User: What is the target, and where does the nanobody sit on it?

Target sequence: MAKEMLVPFDGSERSRRALEYTLTEYPEAAITAIHVLNPAEWGYNSTGSGLGKRWYEEAREESEEVRAEATALAEEHGATVSTTTADGTPGETIAEYVAEHDVDHVAIGSHGRSGPKRLLLGSVAETVARSVSIPVTIIG

Starting nanobody: EVQLVESGGGLVQPGRSLTLSCAASGFTISDTIYAWYRQAPGKQRELVAAILRGVTDFADSVKGRFTISRDNAKNSIYLQMNSLRPEDTALYYCAARLRGKSNLRWGQGTQVTVSS

Predicted complex (target, then binder):
């Protein structure tokens, strides 16, 4: 049974590096790139300003482009990936996905380093690492 | 470094106008959605106006009174507030949603107080 891997992906350089690492180091894995939107932070609500709904619709369309970038990156490596978009607070949403979808391993980008031995984890990477019971690889 | 800096707030009488400015650095304003939010004392932050690729939208409470615009040469976004009311009193924030990002980038805010 192929290892199921999850890669948070937002099109940023660090998320692209994480996906490339995963494709290279785990060529036999079933890889899903997950893009998380956080509409609650944007003021979205269902009660009717209209602004939040328009922003959300634009964000969803943009997310399809971001997911297409993940697909294209996989194709450059001779591979395929599954992609999905989920809504919520990023770290919590990723952890929930792991719990709901037999994920074996998460690969996630770091925010760089503070000195030679200290990675700058983003709040998302920290949340995921503390919240899941499966291996989490942080790509620097 | 991505940075947003608001200016132009102040104390004004009801019925008067103000223009708020938001200077962006570390990114080109054509690449993101821009918005103005406000937070009145004791209330949650609310979306006031947004602009994406020339398309604008507004909260119902400010439609017809506020406009939003951008100046690509100055890498800046503006909120023109006309016919101000006491209920427009709030701390006003410029925010940007950069492509692909889950979280917004925020400025520090500029205070607008509408009072007799």
């Amino acid at each position: 049974m192929a290892k199921e891997m999850l890669v948070p992906f937002d099109g940023s350089e660090r998320s692209r590096r994480a996906l490339e690492y995963t494709l290279t180091e785990y060529p036999e894995a079933a890889i899903t790139a997950i893009h998380v939107l956080n509409p609650a932070e944007w003021g979205y609500n269902s009660t009717g300003s209209g602004l939040g709904k328009r922003w959300y619709e634009e964000a969803r369309e943009e997310s399809e482009e971001v997911r297409a970038e993940a697909t294209a990156l996989a194709e450059e490596h001779g591979a395929t990936v599954s992609t999905t978009t989920a809504d919520g607070t990023p770290g919590e949403t990723i952890a929930e996905y792991v719990a709901e979808h037999d994920v074996d391993h998460v690969a996630i980008g770091s925010h760089g380093r503070s000195g030679p031995k200290r990675l700058l984890l983003g709040s998302v990477a920290e949340t995921v690492a503390r919240s899941v019971s499966i291996p989490v690889t942080i790509i620097g | 470094e991505v940075q947003l800096v608001e200016s132009g707030g102040g104390l004004v009488q009801p019925g008067r106008s103000l223009t708020l400015s938001c200077a962006a650095s570390g990114f080109t304003i054509s690449d993101t959605i821009y918005a103005w939010y406000r937070q009145a004392p004791g209330k949650q932050r609310e979306l006031v106006a947004a602009i994406l690729r020339g398309v604008t939208d507004f909260a119902d409470s400010v439609k017809g009174r506020f406009t939003i615009s951008r100046d690509n040469a100055k890498n800046s976004i503006y909120l023109q507030m006309n016919s101000l009311r006491p209920e427009d009193t709030a701390l006003y924030y410029c925010a940007a949603r950069l492509r692909g990002k889950s979280n917004l980038r925020w400025g520090q805010g500029t205070q607008v107080t509408v009072s007799s």

Advisor: The target is a UspA domain-containing protein from Halobacteria. Its site has a hydrophobic patch of Trp42, Leu51 and Trp55, a run of helical glutamates from Glu58 to Glu69, and a strand spanning His35 to Leu37. All structures and outcomes here are model predictions, untested by experiment. Numbering is sequential along each chain, not by an antibody scheme.

User: Taking the start as the reference, to be replaced by any better design, what does binder Tyr34 to Met do?

Advisor: It brings a large predicted loss. Tyr34, in CDR1, only grazes target Trp55, yet the methionine design cannot be placed reliably on the target. So slight a contact does not explain the result.

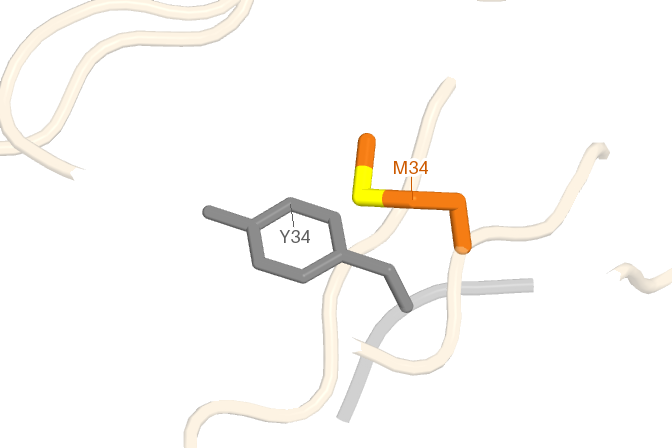
Tyr34 to Met, with the old side chain gray and the new orange; target residues, blue elsewhere, are too distant to be drawn. Each close-up shows one of several predicted models, with close polar atoms joined by dashes; the text counts only contacts that most of the models share.

User: What about Ser102 to Asp in CDR3?

Advisor: This is expected to hurt badly. Ser102 hydrogen-bonds to the backbone of target Val36, rests against Pro90 and bonds to Trp42 through its own backbone. Aspartate leaves no dependable pose, perhaps because a larger, charged group cannot replace a hydroxyl so close to the strand.

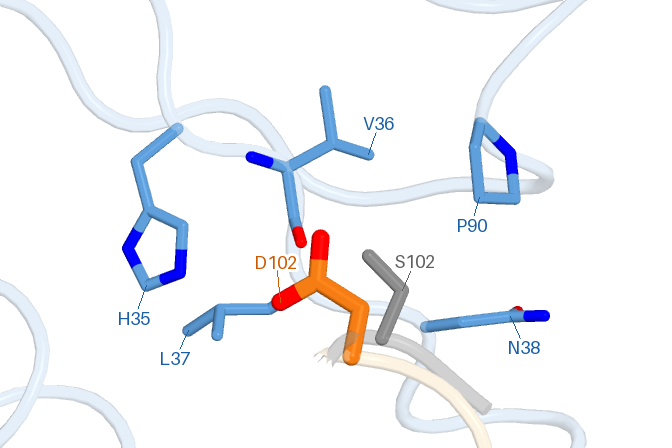
Ser102 to Asp, overlaid on the reference pose beside target Val36, Asn38 and Pro90.

User: And Arg97 to Trp, in the same loop?

Advisor: The prediction is a loss. Arg97 lies against target Trp42 and Ala59 and forms a salt bridge with Glu62. Tryptophan offers packing surface but neither charge nor flexibility, which may be why its placement is uncertain.

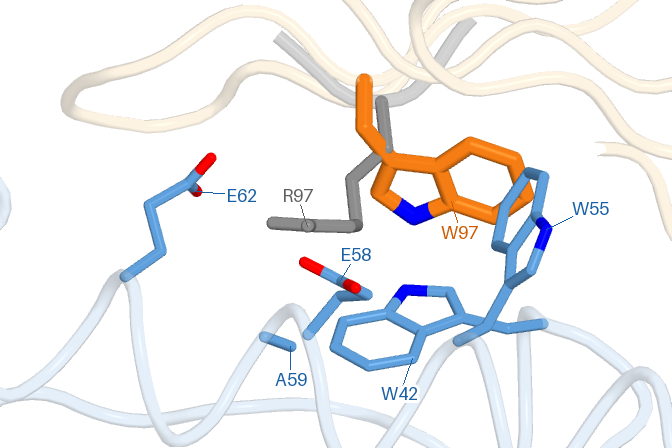
Arg97 to Trp, overlaid near target Trp42, Ala59 and Glu62.

User: How does Arg97 to Ile compare with the reference?

Advisor: It is a large predicted loss, with no clear binding arrangement. Isoleucine is short, branched and nonpolar, so it probably cannot span the gap to the target helix, and it cannot pair with Glu62.

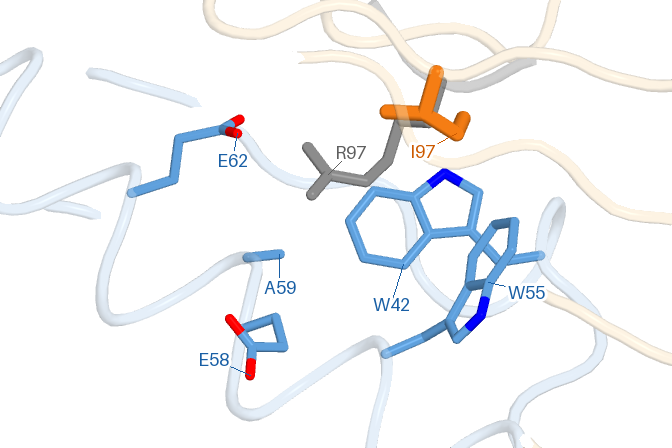
Arg97 to Ile, overlaid near target Trp42, Trp55 and Glu62.

User: What happens with Phe58 to Leu in CDR2?

Advisor: Essentially no change is predicted, so the reference stays. Phe58 brushes target Ser49 and Leu51, and leucine still brushes Leu51. The ring seems to add little at this edge.

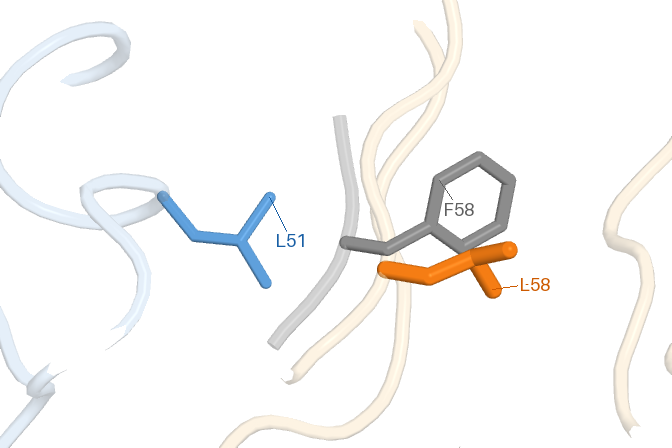
Phe58 to Leu beside target Leu51.

User: What about Arg97 to Val?

Advisor: A large loss is predicted, and the pose is unresolved. Valine is smaller still than isoleucine, and likely gives up both arginine's packing on target Trp42 and its reach to the acidic helix.

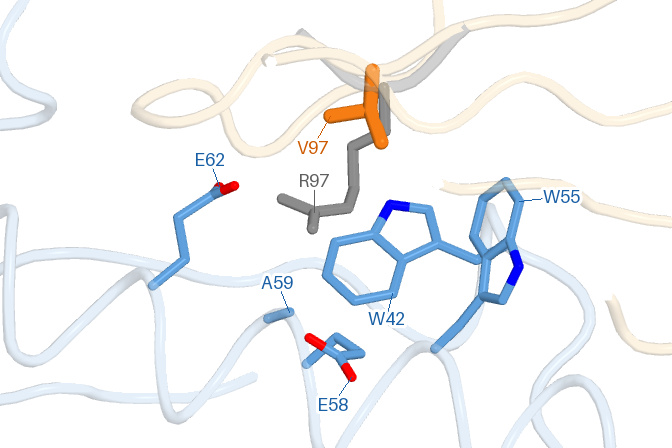
Arg97 to Val, overlaid near target Trp42, Glu58 and Glu62.

User: And Leu104 to Trp in CDR3?

Advisor: That mutation is expected to hurt greatly. Leu104 nestles against target Glu41 and Trp42, and its backbone hydrogen-bonds to Glu41. No convincing complex emerges with tryptophan, suggesting that the ring is too bulky for this space.

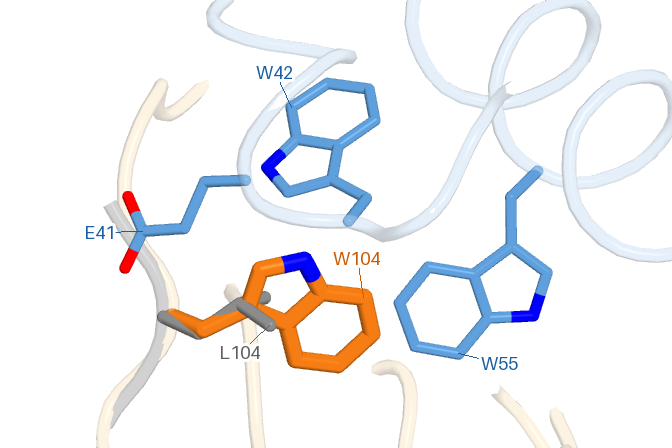
Leu104 to Trp, overlaid near target Glu41, Trp42 and Trp55.

User: How does Arg97 to Tyr fare?

Advisor: It gives a large predicted loss, without a trustworthy pose. Tyrosine can pack and hydrogen-bond, but cannot replace the salt bridge to target Glu62. With aromatic and aliphatic replacements both falling short, arginine's combination of length and charge appears to matter.

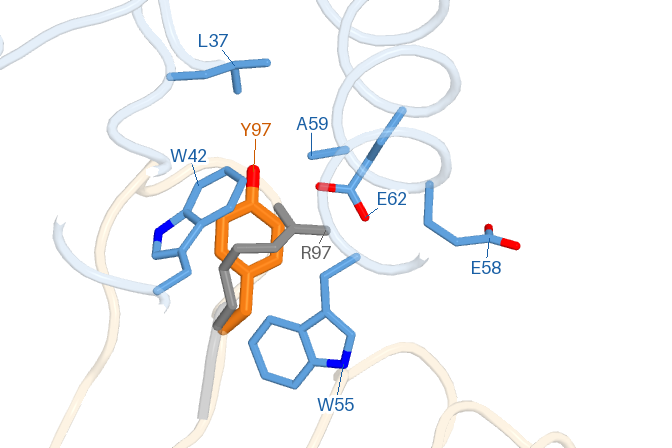
Arg97 to Tyr, overlaid near target Trp42, Trp55 and Glu62.

User: What does Arg99 to Lys do in CDR3?

Advisor: The predicted loss is large. Arg99 leans on target Glu62 and forms salt bridges with Glu65 and Glu69. Lysine keeps the charge, yet the design has no assured placement. Arginine's longer reach and broad guanidinium group may be needed to engage these glutamates.

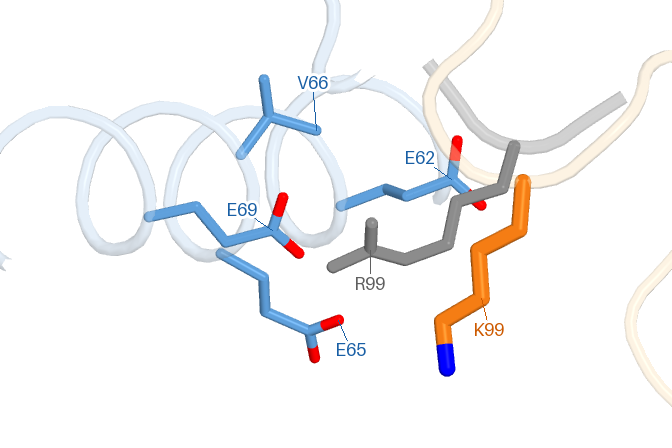
Arg99 to Lys, overlaid near target Glu62, Glu65 and Glu69.

User: And the binder's Ala59 to Val?

Advisor: It is expected to be neutral and is not carried forward. Either side chain at this CDR2 position only skims target Leu51, so the extra methyl groups apparently find little to bury.

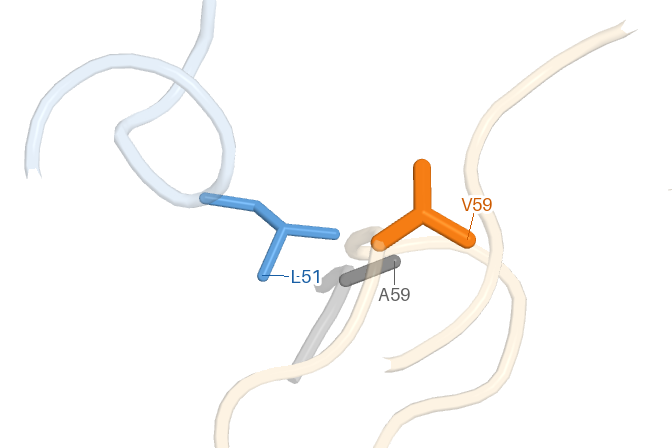
Binder Ala59 to Val beside target Leu51.

User: What about Asp57 to Tyr, also in CDR2?

Advisor: This is expected to hurt substantially. Asp57 sits against target Leu51 and Arg54, making a salt bridge with the latter. Tyrosine removes the charge and adds bulk, and either could explain why the pose becomes doubtful.

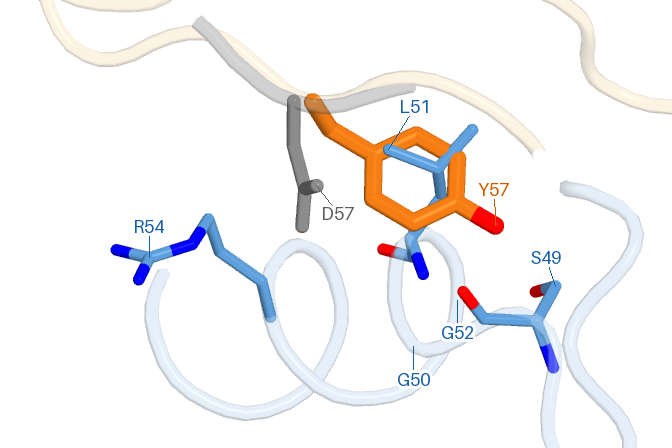
Asp57 to Tyr, overlaid near target Leu51 and Arg54.

User: How about Asn103 to Tyr in CDR3?

Advisor: It comes out as a large predicted loss. Asn103 hydrogen-bonds to target Asn38 and contacts Glu41, whereas the tyrosine design has no reliable fit. A compact amide probably suits this polar corner better than a long aromatic side chain.

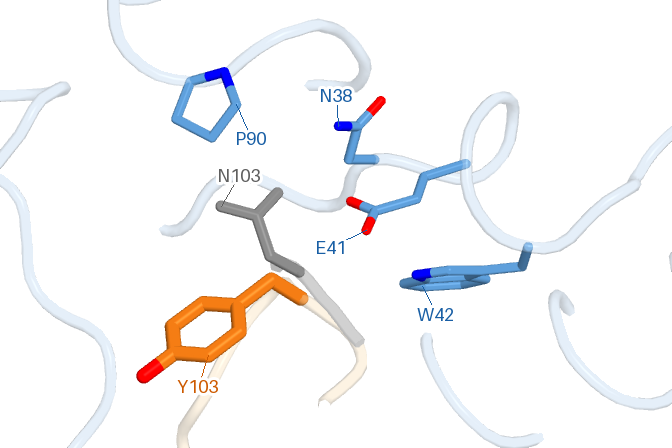
Asn103 to Tyr, overlaid near target Asn38 and Glu41.

User: What does Ile33 to Ala do in CDR1?

Advisor: It is a predicted gain, and this design becomes the reference. Alanine still packs against target Trp55, as isoleucine does. Binder Leu52 now reaches Trp55 too, and Arg97 hydrogen-bonds to that residue's backbone while losing its salt bridge to Glu62. The smaller side chain may let its neighbors close around the tryptophan.

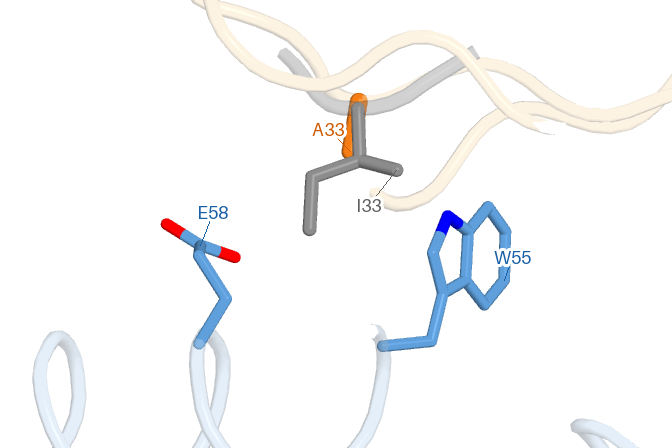
Ile33 to Ala beside target Trp55 and Glu58.

User: With Ala33 in place, what about Asn103 to Val?

Advisor: Valine is expected to hurt. It loses the hydrogen bond to target Asn38 and makes no lasting contact. Binder Ser102 also lets go of Val36 and Pro90, and binder Trp106 loses its bond to Glu41. Together with the tyrosine result, this suggests that asparagine helps position the surrounding loop.

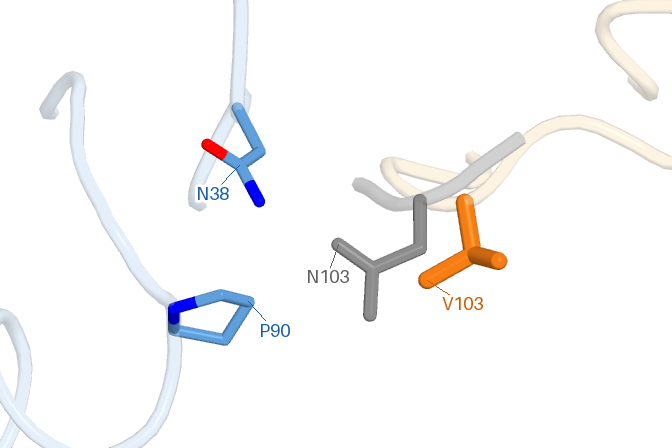
Asn103 to Val beside target Asn38 and Pro90.

User: And Leu104 to Glu?

Advisor: The result is a large predicted loss, with no well-defined pose. In this reference, Leu104 covers part of target Trp42. Glutamate would put a charge against that ring and near Glu41. Since tryptophan also fares poorly, a medium-sized hydrophobic residue seems preferred.

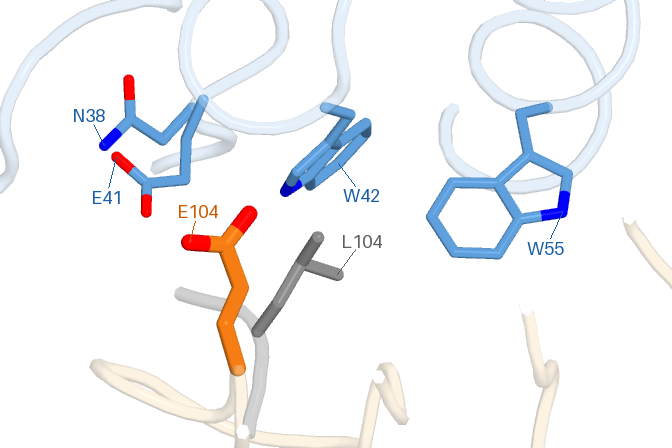
Leu104 to Glu, overlaid near target Glu41 and Trp42.

User: What happens with Val55 to Gly in CDR2?

Advisor: It is expected to help, and joins Ala33 in the reference. Neither valine nor glycine holds a steady contact with the target. However, the backbone of binder Arg53 gains a hydrogen bond to target Glu58, and Arg97 regains its salt bridge with Glu62. Glycine's backbone freedom may let the loop settle against the helix.

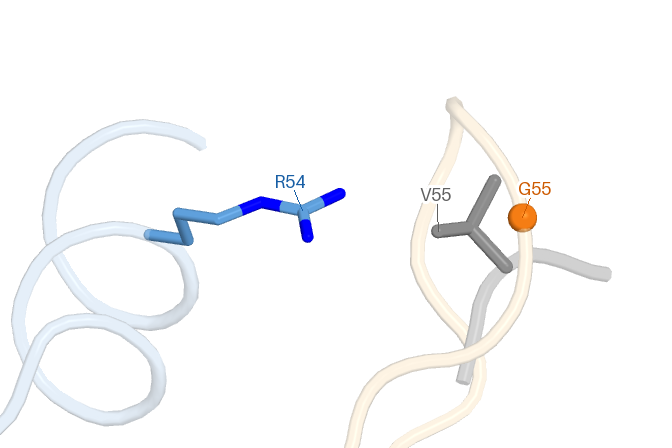
Binder Val55 to Gly beside target Arg54.

User: What about Arg53 to Pro in that loop?

Advisor: A large loss is predicted. Arg53 makes a backbone hydrogen bond to target Glu58 and a salt bridge with Glu65. Proline, lacking both a backbone NH and a charge, keeps only the packing against Glu58. Binder Arg97 also loses its salt bridges to Glu58 and Glu62, so the disturbance seems to spread beyond CDR2.

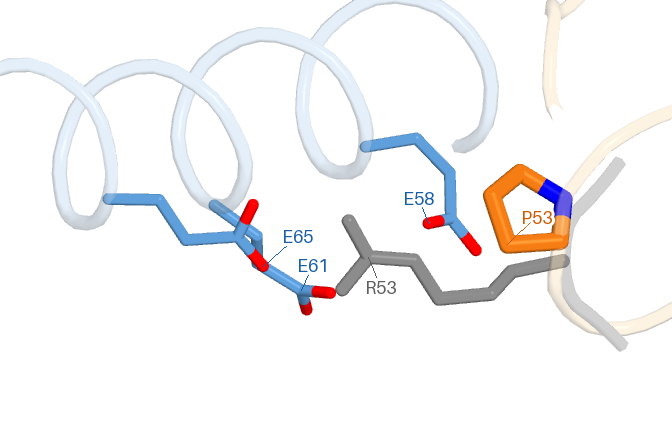
Arg53 to Pro beside target Glu58, Glu61 and Glu65.

User: How does Tyr34 to Met fare with Ala33 and Gly55 present?

Advisor: Here it is a predicted gain, and the design becomes the reference. Methionine, like tyrosine, only grazes target Trp55, but binder Arg99 now packs against target Val66. The same mutation is a large predicted loss in the starting design, so its effect depends on the background. The contacts do not explain the reversal, or show whether Ala33, Gly55 or both allow it.

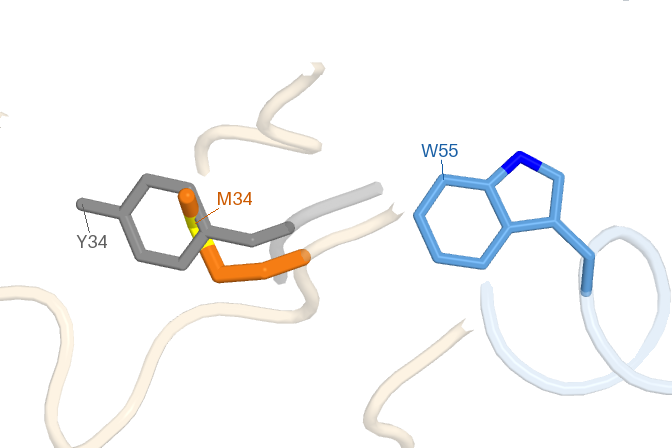
Tyr34 to Met beside target Trp55.

User: Which design is best overall?

Advisor: The one combining Ile33 to Ala, Tyr34 to Met and Val55 to Gly. It shows a large predicted gain over the start, with a confidently modelled interface.

Its sequence: EVQLVESGGGLVQPGRSLTLSCAASGFTISDTAMAWYRQAPGKQRELVAAILRGGTDFADSVKGRFTISRDNAKNSIYLQMNSLRPEDTALYYCAARLRGKSNLRWGQGTQVTVSS

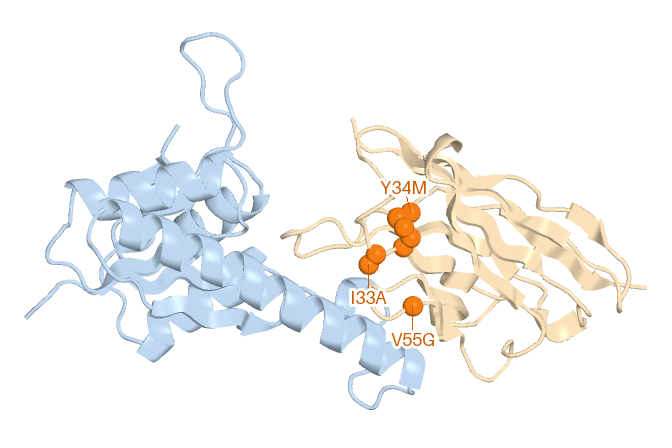
The whole final complex, with the target pale blue, the binder pale orange and the side chains that differ from the start as orange spheres.

User: What does this target want from a binder?

Advisor: The predictions favor a close, uncrowded fit around its hydrophobic patch. Binder Ala33, Ala35, Leu47, Ala50 and Leu52 surround target Trp55, while binder Tyr37, Leu104 and Trp106 cover Trp42. Alanine is preferred to isoleucine at 33, and leucine to a bulky or acidic residue at 104.

Around that patch, they favor arginines at binder positions 53, 97 and 99 facing the glutamates, and Asp57 opposite target Arg54. Small polar side chains, Ser102 and Asn103, supply hydrogen bonds to target Val36 and Asn38. Binder Gly55 and Met34 seem to help indirectly, the latter only with Ala33 and Gly55 present among these designs, while positions 58 and 59 tolerate the modest swaps tried.

The predictions argue against replacing those arginines, even with lysine at 99, against tyrosine at 57 or 103 and valine at 103, and against negative charge at 102 or 104.